Tuning a nanobody against a pentapeptide repeat protein

The target, a pentapeptide repeat-containing protein from an unclassified Mesorhizobium, or possibly one domain of it: MRAREIQRSNFQGANLTNVDFTKAELGRAQFHDADISGSRFSFANLARADFRGATFTAPIDFDRAFFFLTRIEGVDLSNSAGLSQWQLNMACGDARTELPSGLTRPEDWPCQFQQE

The starting nanobody, numbered sequentially along its chain: QVQLVESGGGLVQAGGSLRLSCAASGYSLSNYDVGWFRQAPGKEREGVAAMNPSGRKILYADSVKGRFTISRDKGKNTVYLQMDSLKPEDTATYYCAALLASTSVIGKFHWGQGTQVTVSS

Predicted starting complex, target first:
């Protein structure tokens, strides 16, 4: 029996409050309209995951999650823990994206490479 | 199934250079994001460099920016990491990783087995 692989994780509209996704393989996972309040993504692979429309009413832990081309346009990340400038530099946000204090919007937002 | 094999690691003096290779077999990497990660003893694995399929989005960790260059040769199905001006703090096992970029199916990262880089002072 093969180990289960996360194929397409569609969490659209899901209640994912206080879920532990530490080190999870979540490449291209869809979190549109999901409630992820209080969840942990520490060290998770979030490459190309989509957080647009996700709800964050309690702190979210993104410590050292891999954000390569992660979609965060319009997302309010001000209540996030563990974010670094390097993670934002690899992600795709826009002018509406809210950031924790001490972090800045990268010059290359919004990304132009989503179709690839 | 994609298999990734790193090579090119070794012992080098500080200030020296190495070129790591990551050869893919089983499938073409042409539609994959690719990256290099490293893990030193007693530390967590960290991302070093990443590149999307077209090569138009390339990122480096601040600790290696200006010294390391990721590239790929699609004809040879191989990803490279050119490491220049090496420092003892670059000592680690280096892993290449790949994620299929253009599908509606979520996949996990495919990881190589790693190659050791040791930089002596």
């Amino acid at each position: 029996m093969r180990a289960r692989e996360i194929q397409r994780s569609n969490f659209q509209g899901a209640n994912l409050t206080n879920v532990d996704f530490t080190k999870a393989e979540l490449g291209r996972a869809q979190f549109h309209d999901a409630d992820i309040s209080g969840s942990r993504f520490s060290f998770a692979n979030l490459a190309r995951a989509d957080f647009r429309g996700a709800t964050f009413t309690a702190p979210i832990d993104f410590d050292r999650a891999f954000f390569f081309l992660t979609r965060i346009e319009g997302v309010d990340l001000s209540n996030s823990a563990g974010l670094s400038q390097w993670q934002l530099n690899m992600a795709c946000g826009d002018a509406r994206t809210e950031l924790p204090s001490g972090l800045t919007r990268p010059e290359d937002w919004p990304c132009q490479f989503q179709q690839e | 199934q994609v298999q990734l094999v790193e090579s090119g690691g070794g012992l080098v003096q500080a200030g020296g250079s190495l070129r790591l290779s990551c050869a893919a077999s089983g499938y073409s990497l042409s539609n994959y994001d690719v990256g290099w990660f490293r893990q030193a003893p007693g530390k967590e694995r960290e991302g070093v460099a990443a590149m999307n399929p077209s090569g138009r989005k390339i990122l480096y960790a601040d600790s290696v920016k200006g010294r390391f260059t990721i590239s790929r040769d699609k004809g040879k199905n191989t990803v490279y990491l050119q490491m220049d001006s090496l420092k003892p703090e670059d000592t680690a096992t280096y892993y290449c990783a790949a994620l299929l970029a253009s599908t509606s199916v979520i996949g996990k990262f495919h990881w190589g087995q790693g190659t050791q880089v040791t930089v002596s002072s």

The site is mostly loops. The binder's CDR3 lies near the target's Glu25 and Arg28, CDR1 reaches Arg48, and CDR2 meets Phe68, a short helical stretch and the tail ending in Glu116. All structures and binding outcomes here come from computation, not measurement. Each design makes two changes to the parent, the best design so far, which stays in place unless outperformed.

Q: What happens with Lys57Phe in CDR2 and Phe109His in CDR3?

A: Computed binding goes down. Lys57 had a salt bridge to the target's Asp108 and a hydrogen bond to its Asn89 backbone, neither possible for a phenyl ring. His109 hydrogen-bonds to the target's Asn45 but gives up Ala47 and Phe66. Either loss could matter.

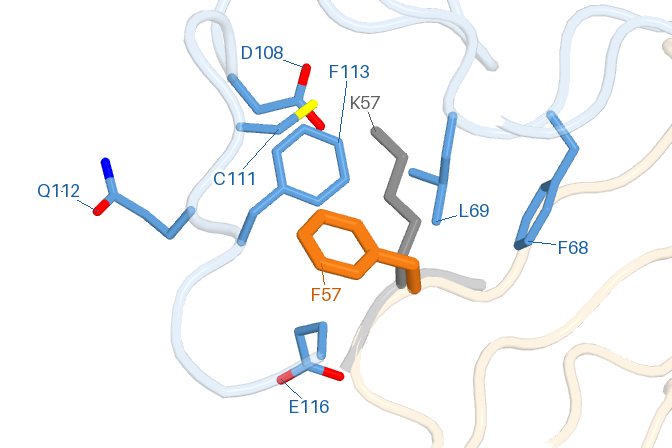
Lys57Phe near the target's Phe68, Asp108 and Phe113, with the old side chain gray, the new one orange and target residues blue. These views use one predicted model apiece and draw its polar contacts as dashes; the discussion ignores those that don't recur across predictions.

Q: How about Asp33Ser in CDR1 with Ile106Asp in CDR3?

A: Predicted binding is sharply reduced, and no reliable pose emerges. Serine lacks the charge that paired Asp33 with the target's Arg48. Aspartate puts a charge where Ile106 nestled against the target's Leu26 and Ala29, plausibly a poor fit.

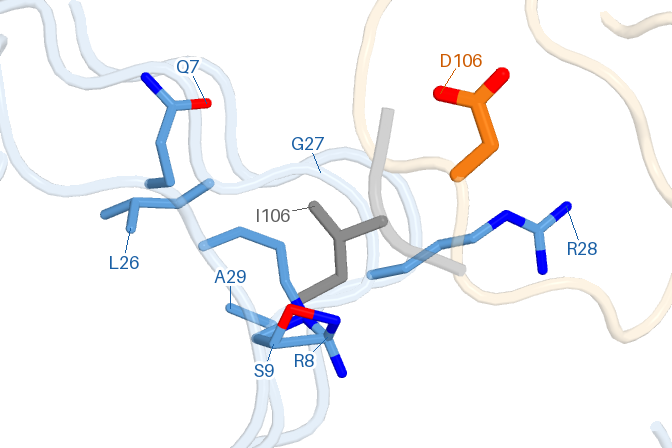
Ile106Asp beside the target's Ser9, Leu26 and Ala29.

Q: What do Leu99Asp and Ala101Gln do in CDR3?

A: The design underperforms in silico. Asp99 gains a salt bridge to the target's Arg28 but loses Leu99's contact with Ala47, and Gln101 leaves the target's Arg48. The binder's Leu100 and Val105 also lose backbone hydrogen bonds to Arg28, which may outweigh the new bridge.

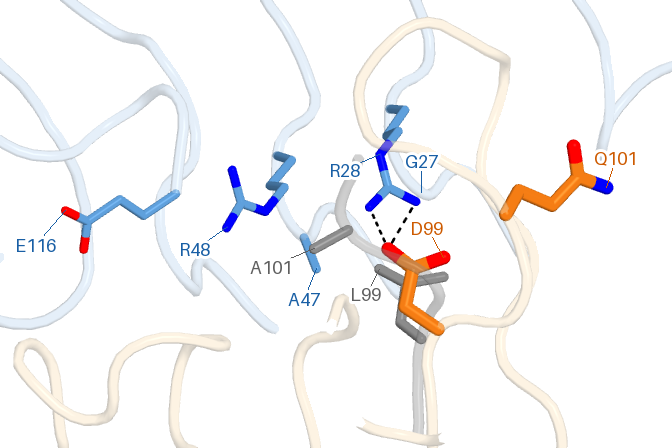
Leu99Asp and Ala101Gln near the target's Arg28, Ala47 and Arg48.

Q: And Arg56Val in CDR2 with Leu99Val?

A: This pair is expected to hurt badly, leaving the pose uncertain. Valine cannot reproduce Arg56's salt bridge to the target's Glu116, and at 99 it may be too short to reach the target's Ala47.

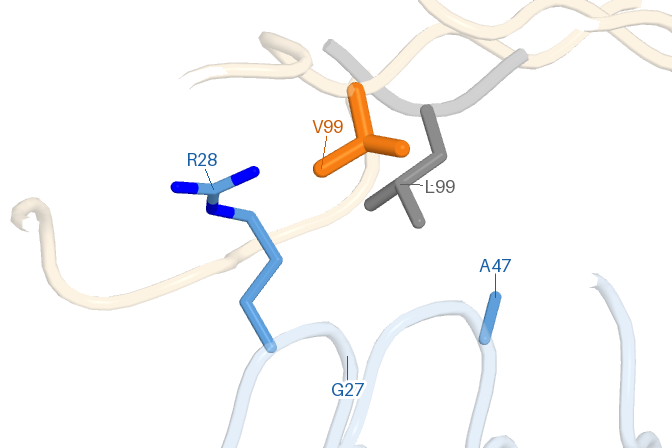
Leu99Val with the target's Gly27, Arg28 and Ala47.

Q: What follows from Pro53Ile in CDR2 and Phe109Val?

A: Computed binding goes down steeply, without a dependable pose. Pro53 only grazed the target's Arg48, though its ring may shape the loop. Valine probably cannot cover the target's Asn45, Ala47 and Phe66 as Phe109 did.

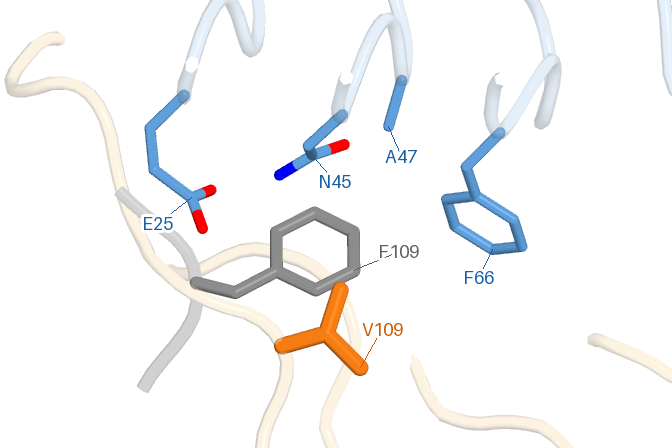
Phe109Val facing the target's Asn45, Ala47 and Phe66.

Q: How does Ser54Leu in CDR2 fare with Phe109Glu?

A: It is predicted to diminish binding greatly. Leu54 touches the target's Glu116 but cannot keep serine's hydrogen bond to it. Glu109 sits near the target's Glu25, where the like charges presumably repel, and the whole pose shifts.

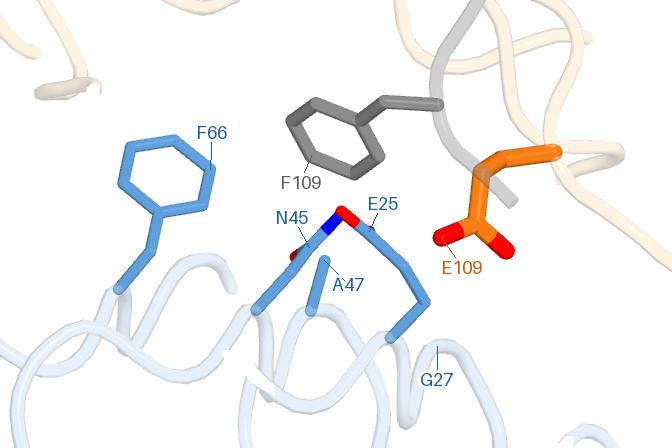
Phe109Glu near the target's Glu25, Asn45 and Phe66.

Q: What about Val105Glu and Gly107Gln in CDR3?

A: Predicted binding is essentially unchanged, so the parent stays. Glu105 loses valine's contact with the target's Gln7 and its backbone bond to Arg28. Gln107, where glycine hardly touched, bonds backbone to backbone with the target's Gly27. Gains and losses may cancel.

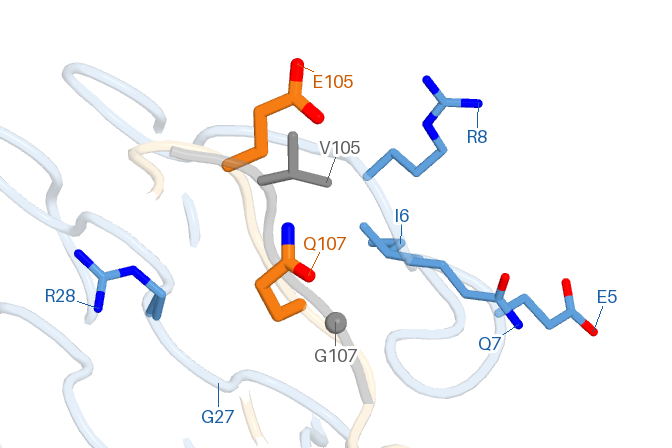
Val105Glu and Gly107Gln near the target's Gln7, Gly27 and Arg28.

Q: Where do Asp33Tyr and CDR2's Leu59Asn lead?

A: The design underperforms severely in silico, with no trustworthy pose. Tyrosine removes the salt bridge to the target's Arg48 and adds bulk. Asparagine replaces a leucine that rested against the target's helical Asn89 and Met90. Their effects cannot be separated.

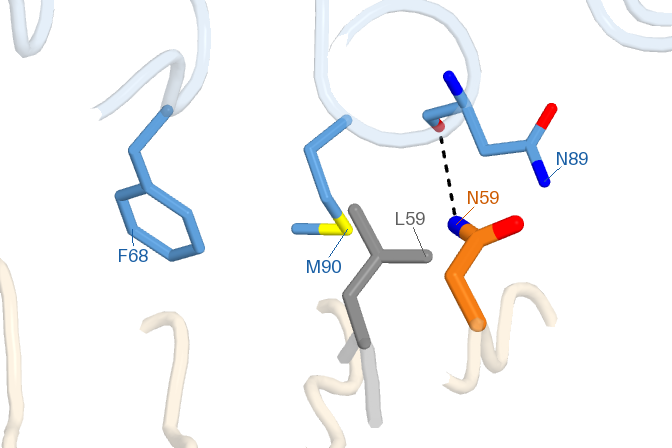
Leu59Asn beside the target's Asn89 and Met90.

Q: What comes of Leu99Tyr with Gly107Ala?

A: Predicted binding is reduced. Tyr99 hydrogen-bonds to the target's Arg28, which Ala107 also touches. However, the binder's 99 loses the target's Ala47, Ile106 loses Ala29, and Lys57 loses Phe113. The bulkier pair may disturb the wider fit.

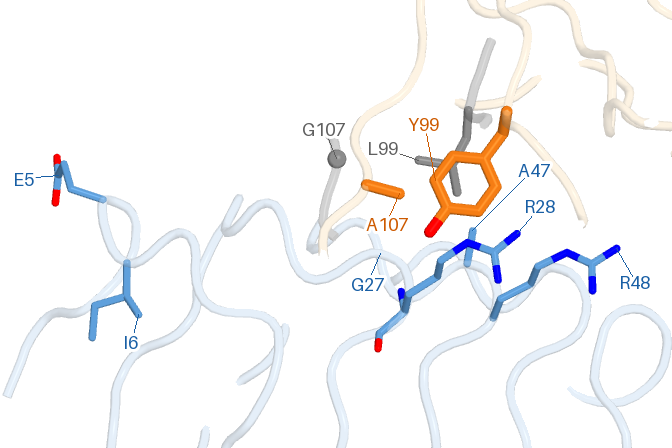
Leu99Tyr and Gly107Ala around the target's Gly27, Arg28 and Arg48.

Q: And Val105Thr with Phe109Leu?

A: Computed binding holds about level, and neither change is kept. Thr105 preserves the backbone bond to the target's Arg28. Leu109 loses the target's Ala47 and Phe66, but keeps Asn45 and adds a backbone bond to Glu25. A sizeable hydrophobic side chain apparently suffices here.

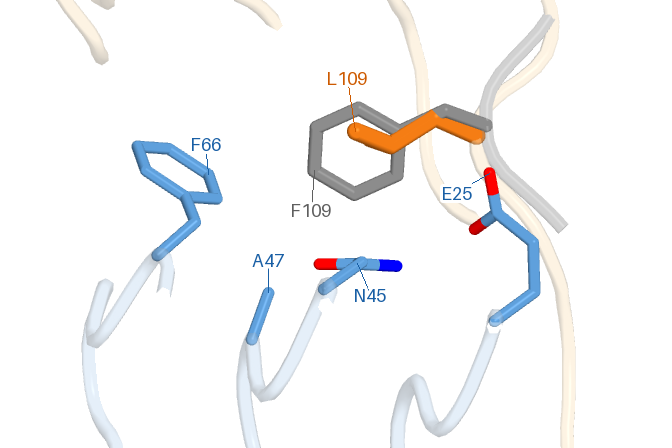
Leu109, replacing Phe109, near the target's Glu25, Asn45 and Phe66.

Q: What if Val105Thr is paired with Ala101Lys?

A: Predicted binding is improved, and this becomes the parent. Ala101 touched only the target's Arg48. Lys101 adds a backbone bond there and reaches the target's tail, contacting Glu116 and hydrogen-bonding to the Gln115 backbone. Thr105 keeps its bond to the target's Arg28. A long, positive side chain plausibly suits the acidic tail, though lysine is not tested alone.

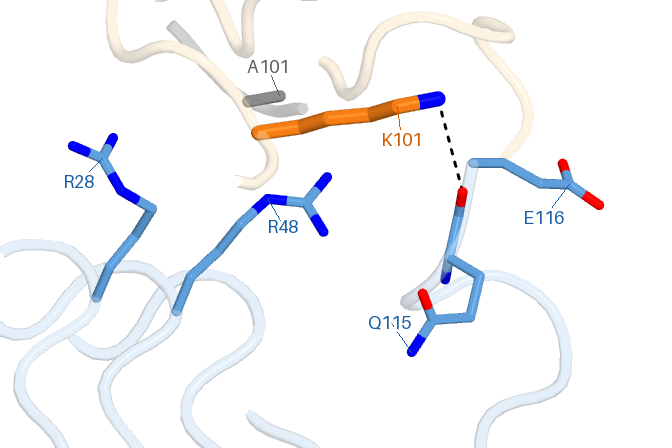
Ala101Lys near the target's Arg48, Gln115 and Glu116.

Q: How do Asn52Leu in CDR2 and Ile106Leu fare?

A: Computed binding goes down sharply. Leu52 gains hydrophobic contacts but forfeits asparagine's hydrogen bond to the target's Glu116 backbone. Leu106 leaves the target's Asn10, Phe11, Leu26 and Ala29 for Ile6, hinting that shape matters even between isomers.

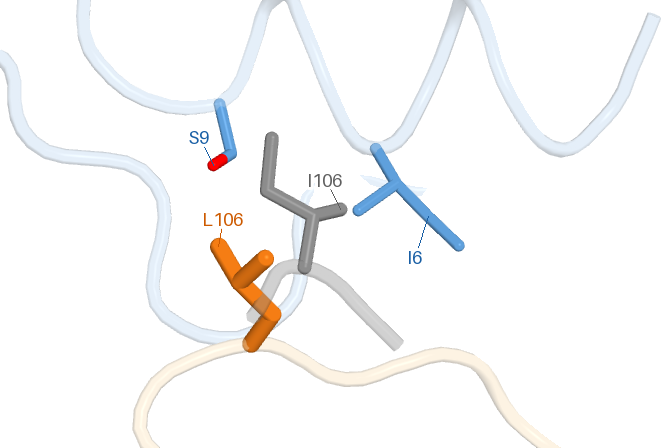
Ile106Leu near the target's Ile6 and Ser9, with the old binder laid onto the new pose.

Q: What about Ser102Asp and Lys108Tyr in CDR3?

A: They are expected to hurt. Ser102 skimmed the target's Arg28, whereas aspartate finds no lasting partner. Tyr108 still touches the target's Glu25 but lacks lysine's complementary charge. The binder's Asn52, Leu100 and Lys101 each lose a hydrogen bond, possibly adding to the cost.

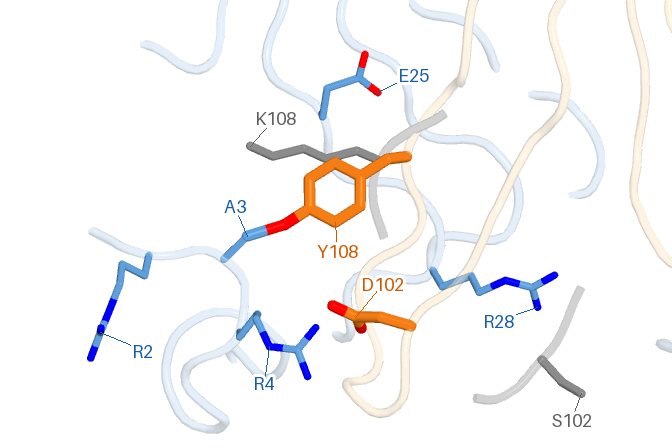
Ser102Asp and Lys108Tyr with the target's Glu25 and Arg28.

Q: What happens with Lys101Trp and Ile106Tyr?

A: The design underperforms in silico. Trp101 lies against the target's Arg28, abandoning Arg48 and the tail. Tyr106 moves from the target's Leu26 and Ala29 to Gln7, Arg8 and Ser9. The rings may be too large for the original niches.

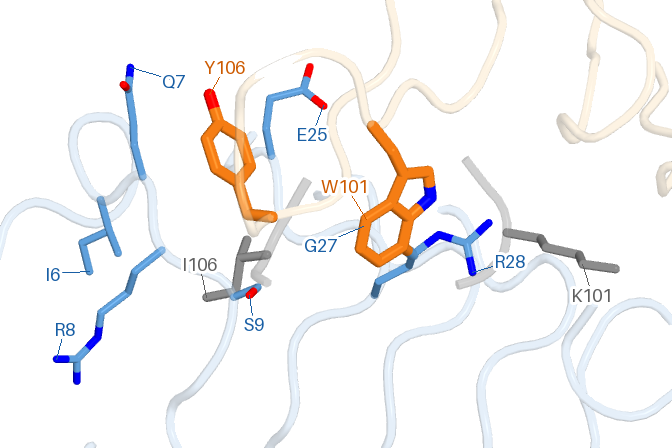
Lys101Trp and Ile106Tyr near the target's Gln7, Ser9 and Arg28.

Q: And Ser102Tyr with Ser104Ile, also in CDR3?

A: Predicted binding is reduced. Old and new side chains alike only brush the target, around Arg28 and Gln7, so their contacts explain little. The binder's Lys101 and Thr105 lose backbone bonds to the target's Arg48 and Arg28, perhaps because the loop rearranges.

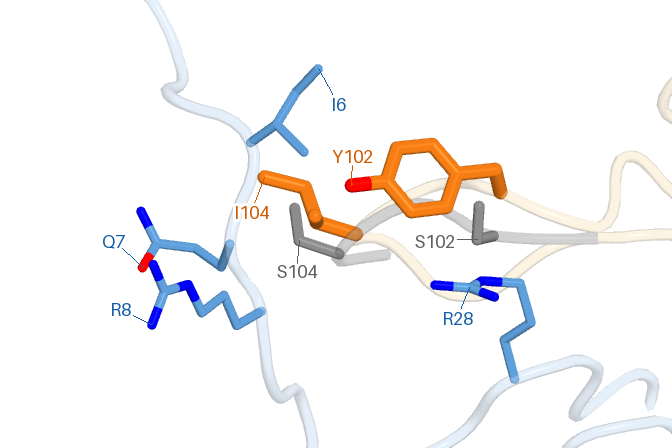
Ser102Tyr and Ser104Ile near the target's Ile6, Gln7 and Arg28.

Q: What do Leu100Asp and Thr103Gly do in CDR3?

A: They are predicted to boost binding, and both pass into the new parent. Asp100 keeps leucine's backbone bond to the target's Arg28, while Gly103 sheds most of threonine's contact with it. The binder's Ser102 gains a backbone bond to Arg28, though Lys101 loses one to Arg48. Glycine's flexibility, or a negative charge near the arginine, may help the loop settle.

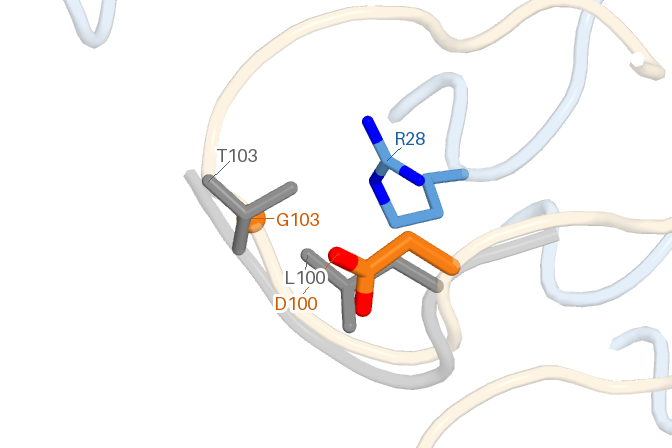
Leu100Asp and Thr103Gly beside the target's Arg28.

Q: How about Val34Phe in CDR1 with Leu59Glu?

A: This design outperforms in silico and becomes the parent. The contacts do not explain why. Position 34 has no stable target contact before or after. Glu59 keeps the target's Asn89 and Met90, loses Trp86 and approaches the like-charged Asp108. Phe34 might act through the nanobody's core.

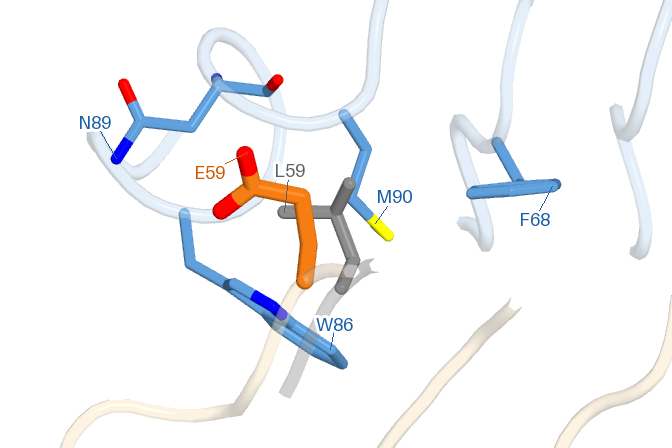
Leu59Glu near the target's Trp86, Asn89 and Met90.

Q: What follows from Asp33Gly with Met51Val in CDR2?

A: Computed binding goes far down, and the pose becomes unreliable. Met51 scarcely met the target's Phe68, whereas glycine erases Asp33's contact with Phe68 and its bridge to Arg48. All three replacements of Asp33 accompany a lost pose, suggesting an anchor.

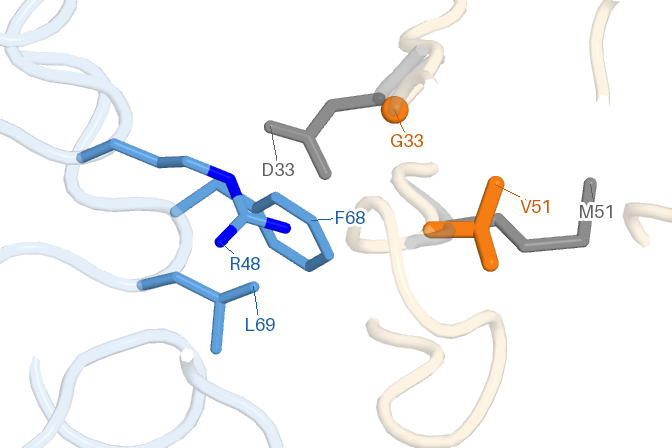
Asp33Gly and Met51Val near the target's Arg48 and Phe68, with the variant laid onto the earlier design's pose.

Q: What do Lys57Phe and Phe109Val do together?

A: Predicted binding is greatly reduced. Phe57 retains hydrophobic neighbors but loses lysine's bonds to the target's Asn89 and Asp108. Val109 loses the target's Phe66 and hardly reaches Glu25 or Asn45, again seeming too small.

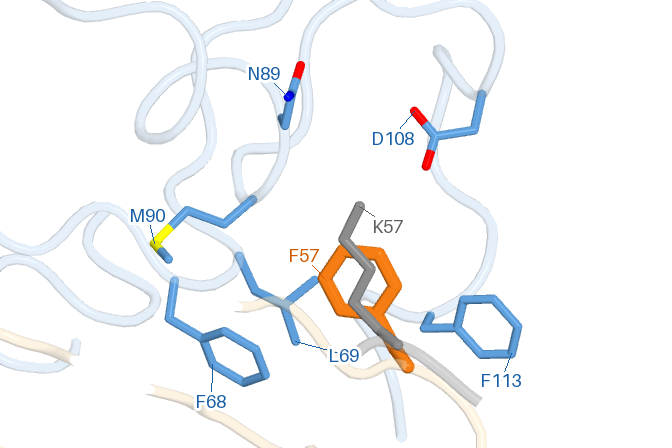
Lys57Phe among the target's Phe68, Met90, Asp108 and Phe113.

The best design overall carries Val34Phe, Leu59Glu, Leu100Asp, Ala101Lys, Thr103Gly and Val105Thr. Its predicted binding is greatly improved over the start, and its interface is modelled with confidence.

Its sequence: QVQLVESGGGLVQAGGSLRLSCAASGYSLSNYDFGWFRQAPGKEREGVAAMNPSGRKIEYADSVKGRFTISRDKGKNTVYLQMDSLKPEDTATYYCAALDKSGSTIGKFHWGQGTQVTVSS

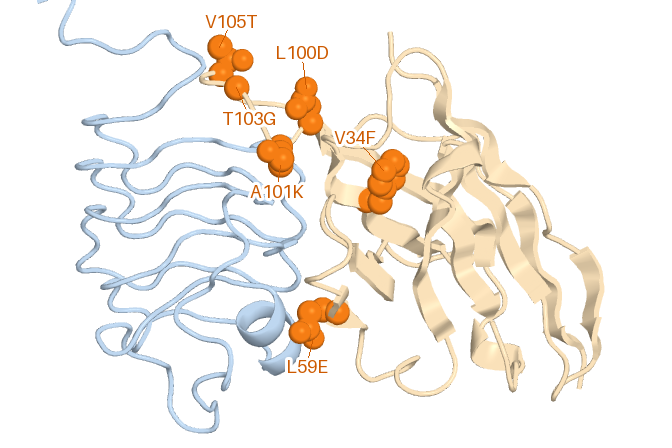
The final complex, with the target pale blue, the binder pale orange and side chains that differ from the start as orange spheres.

What does this target want? Since changes came in pairs, the answer is an inference. The predictions favor aspartate at binder position 33 against the target's Arg48, and lysine at 57 against its Asp108 and Asn89. They favor Asn52, Ser54, Arg56 and Lys101 in the binder, offering hydrogen bonds and positive charge to the target's tail at Glu116.

In CDR3, they favor leucine at 99, isoleucine at 106, and phenylalanine or leucine at 109 for hydrophobic contact. Between these, a loop with a small Ser102 and Gly103 offers backbone hydrogen bonds to the target's Arg28, while 105 tolerates several side chains.

The predictions argue against removing the salt bridges, putting valine or glutamate at 109, and crowding 99, 101, 102 or 106 with aromatic rings.